Substitutions in a minibinder against an Archaeoglobus ArsR-family protein

The target is an ArsR-family transcriptional regulatory protein from Archaeoglobus.

Target sequence: MDWQHRECSFYVVNLHSEGAKALAAELSSEVGLKILKELYRNPLSVMDLSANLEIPVSTVQYHVNRLLELGVIREAERKLGKRLRDVKTYVYDKEGIIFLNCPEPSGDTTKSE

Starting binder sequence: SNIYFVIVHFDDEPESDKEFFEELEERLQKNLDPDSEVISIKIPPNMSEEEVIELAKEVIKNR

All structures and changes in binding described here are computed predictions, and none has been confirmed by measurement.

Round 1 makes Phe21→Tyr/Glu49→Thr in the binder's first and second helices. Phe21 lies against target Leu15, Phe99, Leu100 and Asn101, while Glu49 grazes target Val12 and Leu100. The calculation shows no preference, so the starting binder stays. Tyr21 trades Phe99 and Leu100 for a hydrogen bond to the Asn101 backbone, and Thr49 meets Val12, so gains and losses may cancel.

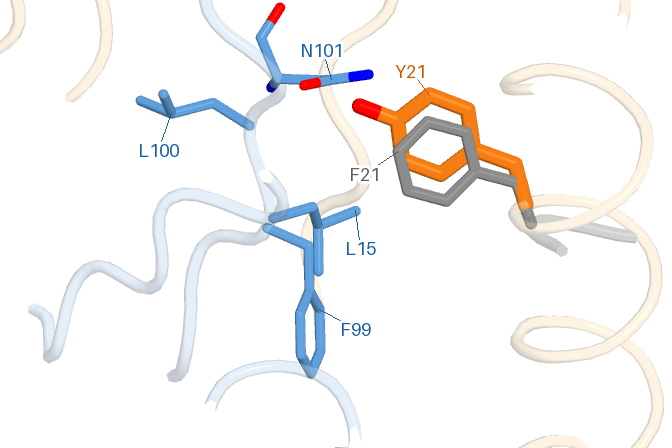
Phe21→Tyr by target Leu15, Phe99, Leu100 and Asn101, with the old side chain gray, the new one orange and target residues blue. These views use one predicted model apiece and draw its polar contacts as dashes; some don't hold up in repeat predictions, and the text doesn't count them.

Round 2 tries Tyr4→Glu/Glu13→Thr. Binder strand residue Tyr4 forms backbone hydrogen bonds with target Glu95 and Ile97; loop residue Glu13 has no lasting contact. The pair is disfavored by the calculation. Glu4 loses the bond to Glu95, possibly through charge repulsion, and Thr13 only brushes target Asn101.

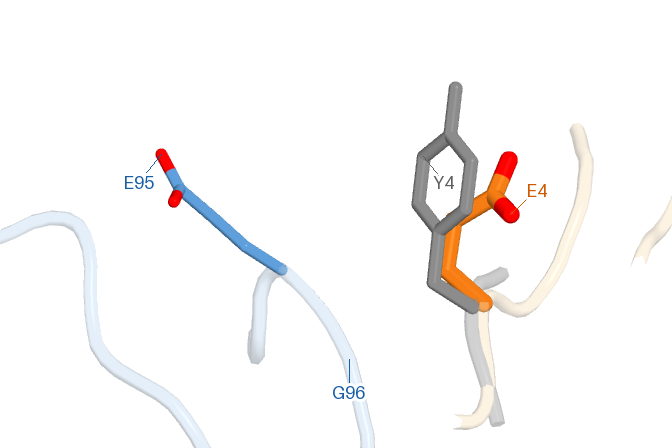
Tyr4→Glu near target Glu95 and Gly96.

Round 3 combines Ser1→Met/Phe21→Tyr. The binder's terminal Ser1 touches target Tyr40, and Phe21 sits by target Leu15 and Phe99. The calculation strongly disfavors this variant and cannot place it reliably. Since Tyr21 is tolerated in round 1, suspicion falls on Met1 or the combination.

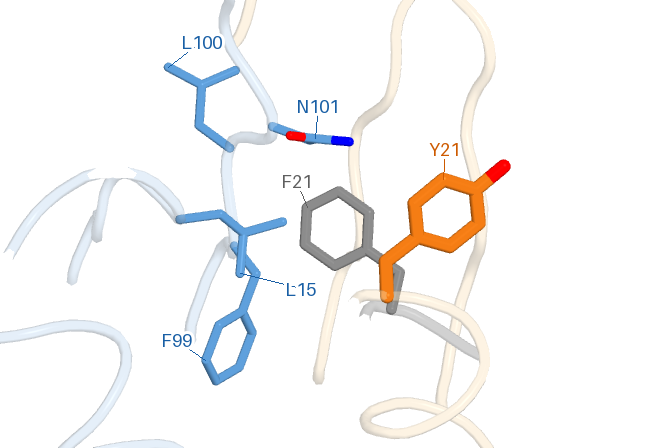
Phe21→Tyr by target Leu15, Phe99, Leu100 and Asn101.

Round 4 tests Phe21→Ile alone, replacing the same binder ring. It is disfavored. Ile21 keeps target Leu15 and Asn101 but loses Phe99 and Leu100. Tyrosine loses these too, but its ring and new hydrogen bond may compensate in a way isoleucine cannot.

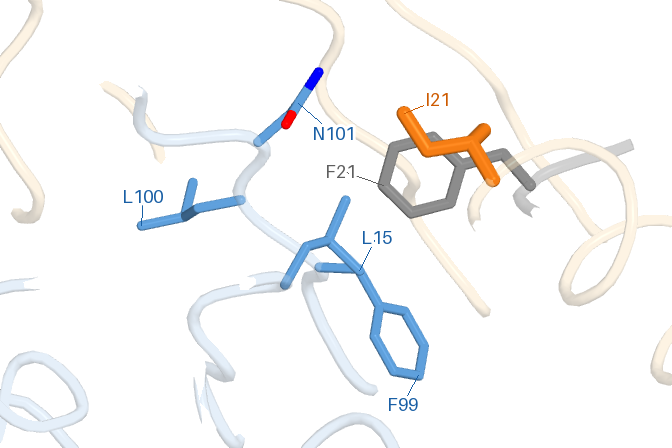
Phe21→Ile beside target Leu15, Phe99, Leu100 and Asn101.

Round 5 makes Glu13→Leu, at the binder loop position without a lasting contact. The calculation disfavors it. Leu13 reaches target Asn101, but binder Phe21 loses target Leu100. A bulky nonpolar group may suit this polar neighbor poorly.

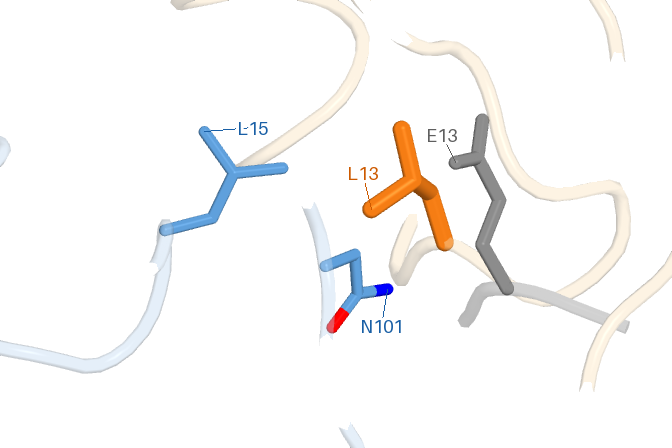
Glu13→Leu near target Leu15 and Asn101.

Round 6 brings Val8→Trp/Ile60→Gly. Binder Val8 pairs with the target Phe99 backbone and touches Leu100; Ile60, in the second helix, rests on target Phe10. The pair is heavily disfavored, with no dependable complex predicted. Tryptophan could crowd the paired strands, while glycine removes a hydrophobic side chain and may loosen the helix.

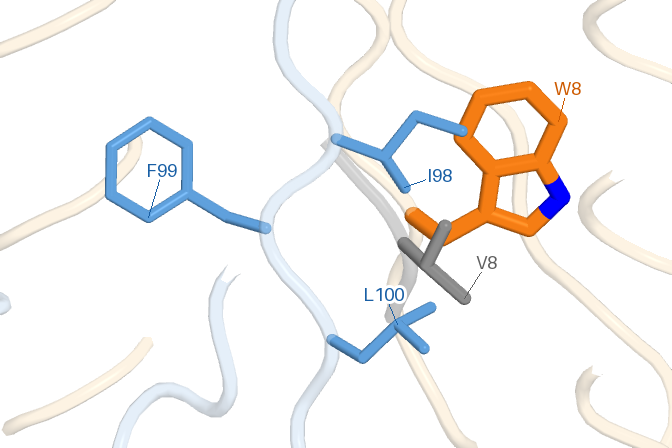
Val8→Trp by target Ile98, Phe99 and Leu100.

Round 7 tries Ile3→Leu/Leu28→Trp. Binder Ile3 nestles among target Leu36, Lys37, Tyr40 and Tyr92, and first-helix Leu28 touches target Leu27. The calculation comes out strongly against the pair. Leu3 loses Tyr40. Trp28 makes new contacts, including hydrogen bonds to target Leu27 and Ser28, but binder Phe21 and Leu24 lose target Leu100 and Phe99, respectively. The large ring may disturb the helix's seating.

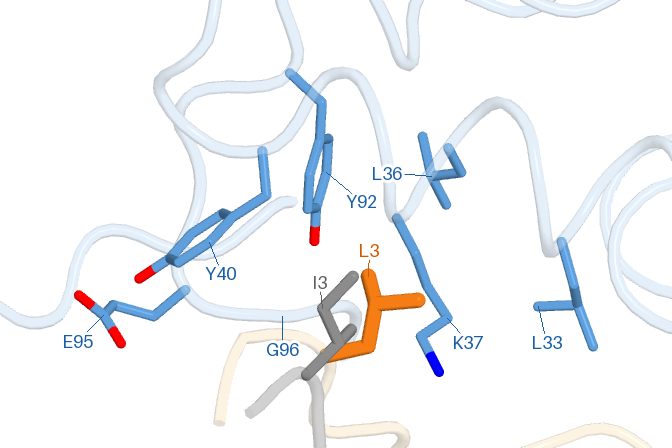
Ile3→Leu among target Leu36, Lys37, Tyr40 and Tyr92.

Round 8 makes Val6→Tyr/Val8→Ile in the binder strand. The valines pair with the target backbone and touch target Ile98 and Leu100, respectively. This variant is disfavored. Those contacts survive and Tyr6 adds target Phe10, but binder Tyr4 loses its bond to target Glu95 and binder Ile3 leaves target Tyr40. Extra bulk may shift the strand.

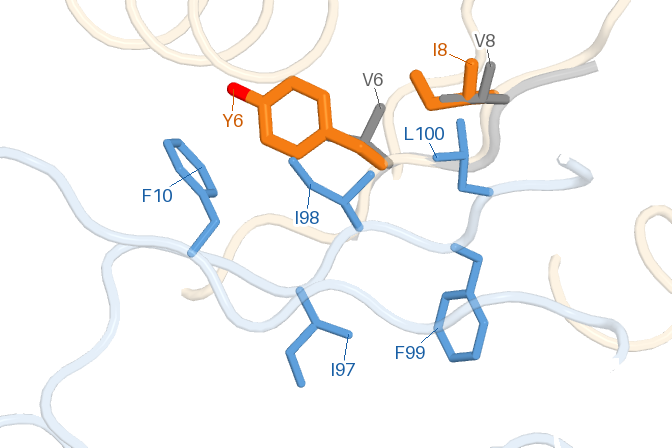
Val6→Tyr/Val8→Ile along target Phe10, Ile98, Phe99 and Leu100.

Round 9 pairs Arg27→Tyr/Lys57→Ile, one in each binder helix. Arg27 touches target Ser28, and Lys57 target Phe10. The calculation disfavors the pair. Ile57 keeps Phe10 and Tyr27 hydrogen-bonds to the target backbone at Ser28 and Glu30. However, binder Ile3, Phe5 and Phe21 each lose contact with a target leucine, which may outweigh the gain.

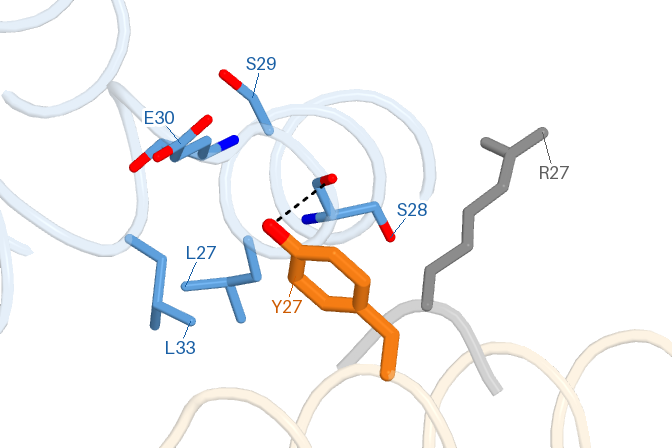
Arg27→Tyr near target Leu27, Ser28 and Glu30.

Round 10 tests Ile7→Leu, where the binder strand just grazes target Phe99. The calculation is indifferent, and the substitution is not kept. Leu7 meets Phe99 more fully, perhaps offset by binder Ile3 and Phe21 losing target Tyr40 and Leu100.

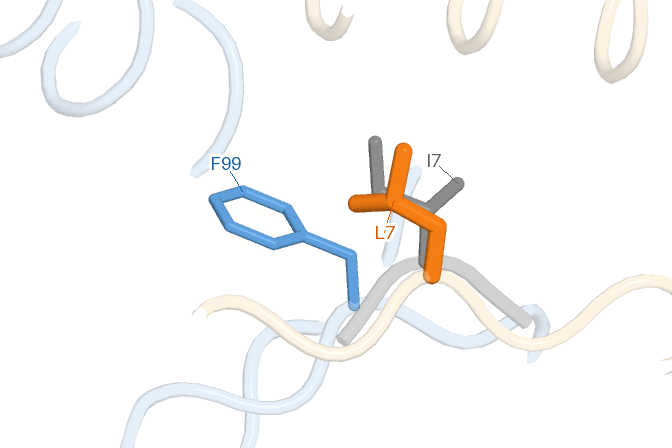
Ile7→Leu next to target Phe99.

Round 11 makes Tyr4→Arg/Val52→Lys. Binder Tyr4 pairs with target Glu95 and Ile97, and second-helix Val52 brushes target Ile98 and Leu100. The pair is neither favored nor disfavored, and is dropped. Arg4 has no lasting contact and Lys52 very little, while binder Glu49 and Lys61 reach target Cys102 and Phe10. The tie suggests that lost pairing at position 4 cannot alone explain round 2.

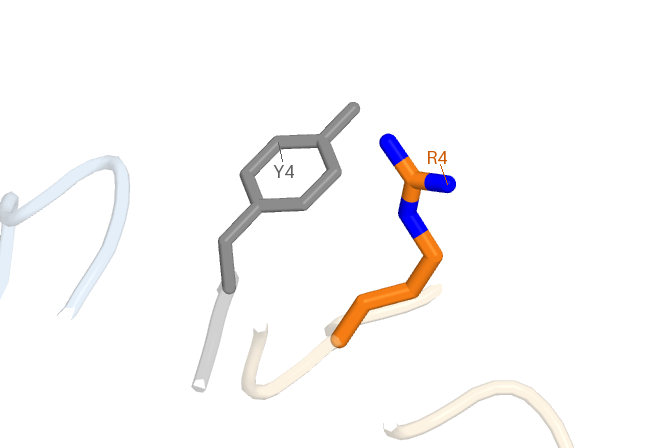
Tyr4→Arg, with the old binder overlaid on the new pose and no target residue near enough to draw.

Round 12 tries Leu24→Met in the binder's first helix, where leucine touches target Ala24 and Phe99. It is disfavored by the calculation. Met24 keeps both partners, but binder Ile3 and Phe21 lose target Tyr40 and Leu100. A more flexible side chain may brace the helix less well.

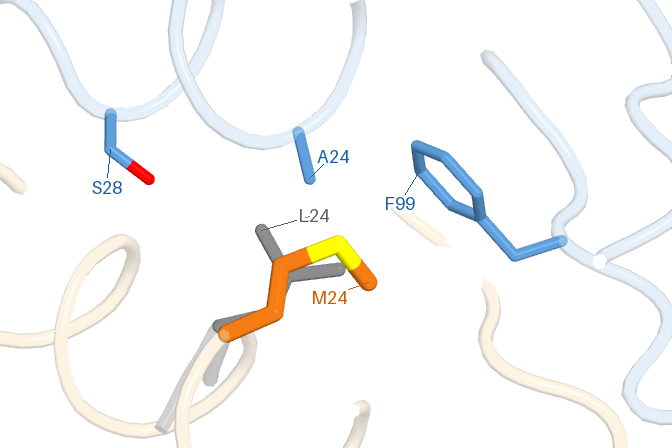
Leu24→Met near target Ala24, Ser28 and Phe99.

Round 13 makes Asp17→Glu in the same helix. Binder Asp17 touches target Leu15 and hydrogen-bonds to Asn101. The calculation disfavors the longer acid. Glu17 keeps the bond but leaves Leu15, suggesting that the shorter side chain fits better.

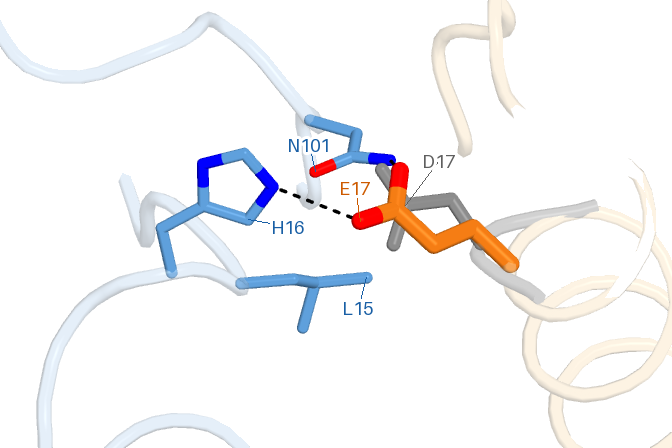
Asp17→Glu by target Leu15, His16 and Asn101.

Round 14 combines Phe10→Tyr/Ser36→Glu. Binder strand residue Phe10 lies on target Asn101 and Cys102, and loop residue Ser36 grazes target Lys37. The pair is favored by the calculation and becomes the best design so far. Tyr10 keeps the ring's contacts, and Glu36 forms a salt bridge with Lys37. That charge pairing is a plausible reason, though neither substitution is tested alone.

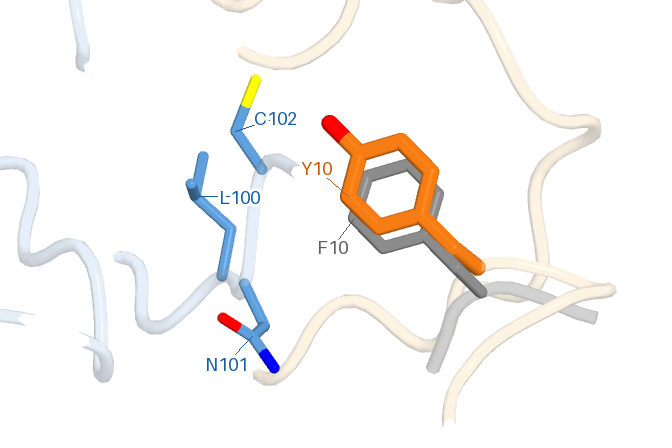
Phe10→Tyr by target Leu100, Asn101 and Cys102.

Round 15 adds Ile7→Met/Glu13→Ala. Binder Ile7 now rests on target Phe99, while Glu13 still lacks a partner. The calculation favors the pair, and both are carried forward. Met7 keeps Phe99, Ala13 meets target Asn101, and binder Val8 and Tyr10 gain backbone hydrogen bonds to Asn101 as binder Asp17 loses its bond there. Alanine may fit where leucine and threonine do not, but Met7 could equally be responsible.

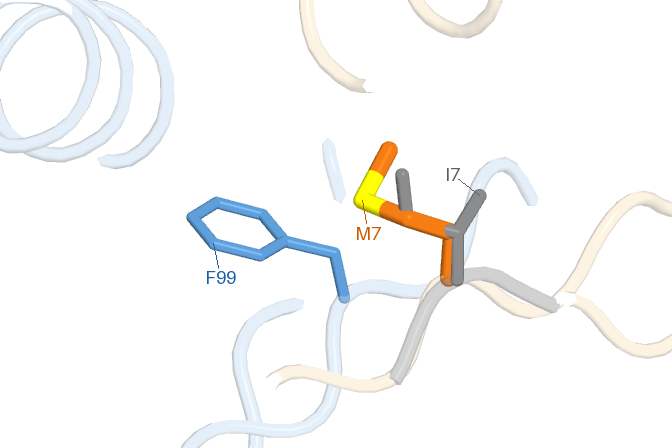
Ile7→Met next to target Phe99.

Round 16 tries Asn2→Tyr/Glu36→Asp in the binder's loops. Asn2 brushes target Tyr40 and Glu95, and Glu36 holds the salt bridge to target Lys37. The pair is sharply disfavored. Tyr2 gains nothing and Asp36 keeps the bridge, but binder Ile3 and Phe5 lose target Leu36, and Phe5 also loses target Leu33. This lost hydrophobic contact probably matters, whichever substitution causes it.

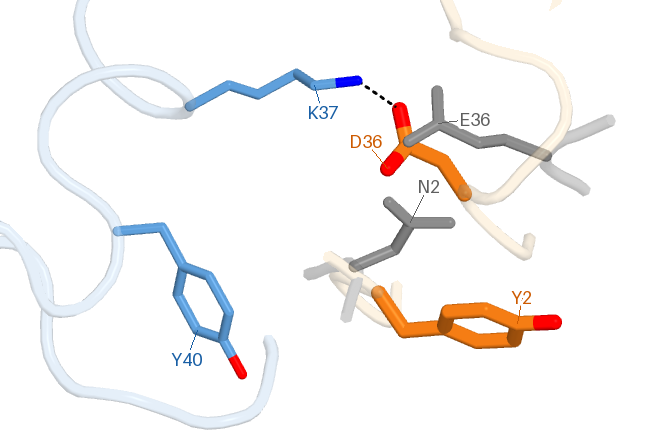
Asn2→Tyr/Glu36→Asp near target Lys37 and Tyr40.

Round 17 makes Leu24→Phe, where the binder leucine touches target Ala24 and Phe99. Favored by the calculation, it joins the best design so far. Phe24 keeps both partners and reaches target Leu27, although binder Phe5 loses target Ile97. A broad, rigid ring probably fills this hydrophobic patch better than leucine or methionine.

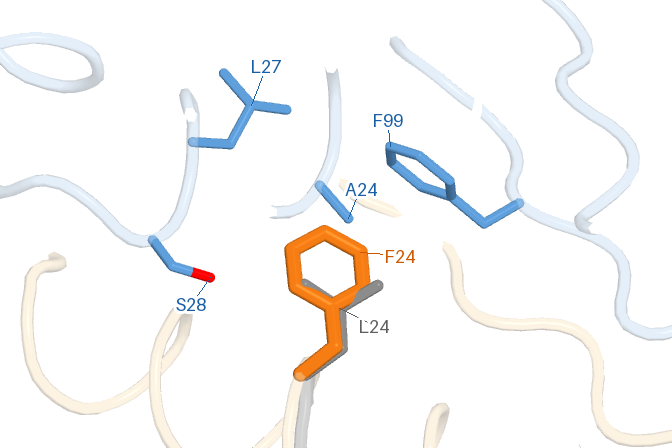
Leu24→Phe among target Ala24, Leu27, Ser28 and Phe99.

Round 18 pairs Leu28→Met/Glu49→His in the binder helices. Leu28 now touches target Leu33, and Glu49 target Val12 and Leu100. The calculation finds little difference, so neither is kept. Met28 switches to target Leu27 and His49 only skims target Asn14 and Leu100, suggesting some tolerance at both positions.

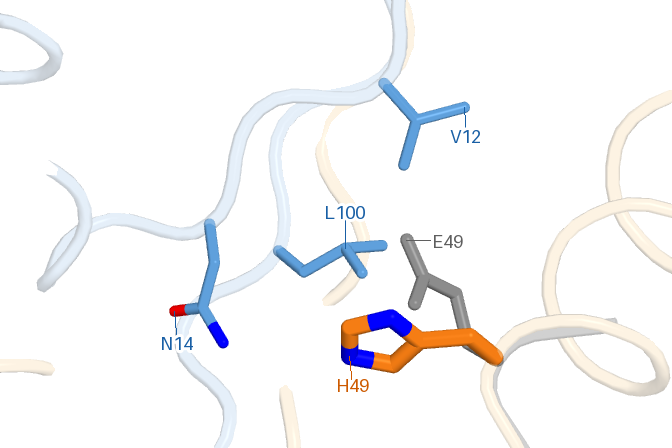
Glu49→His near target Val12, Asn14 and Leu100.

The best design overall comes from round 17 and carries Ile7→Met/Phe10→Tyr/Glu13→Ala/Leu24→Phe/Ser36→Glu. The calculation strongly favors it over the starting binder and models its interface with confidence.

Final binder sequence: SNIYFVMVHYDDAPESDKEFFEEFEERLQKNLDPDEEVISIKIPPNMSEEEVIELAKEVIKNR

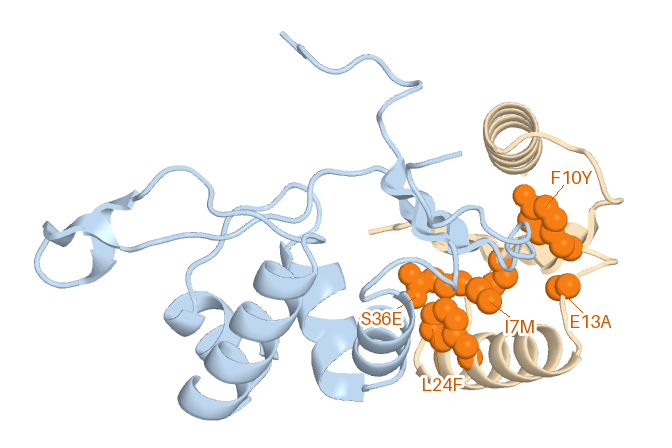
The final complex, with the target pale blue, the binder pale orange and side chains that differ from the start as orange spheres.

Against this target, the predictions favor a binder strand whose positions 4, 6, 8 and 10 hydrogen-bond to the target from Glu95 to Asn101, with compact valines at 6 and 8. They favor hydrophobic cover around it: binder Ile3 and Phe5 at the target surface containing Leu33, Leu36 and Tyr40, rings at binder 21 and 24 near target Leu15, Leu27 and Phe99, and a second helix lying over target Phe10, Val12 and Ile98. Binder Asp17 is preferred to glutamate. Binder Glu36 opposite target Lys37, along with Tyr10, Met7 and Ala13, is supported only as part of a pair.

The predictions argue against isoleucine at binder 21, methionine at 24 and leucine at 13. Less certainly, because these come in pairs, they discourage extra bulk at 6, 8 and 28, glycine at 60 and substitutions at the first three residues. Above all, they caution against new contacts that come at the expense of the existing hydrophobic fit.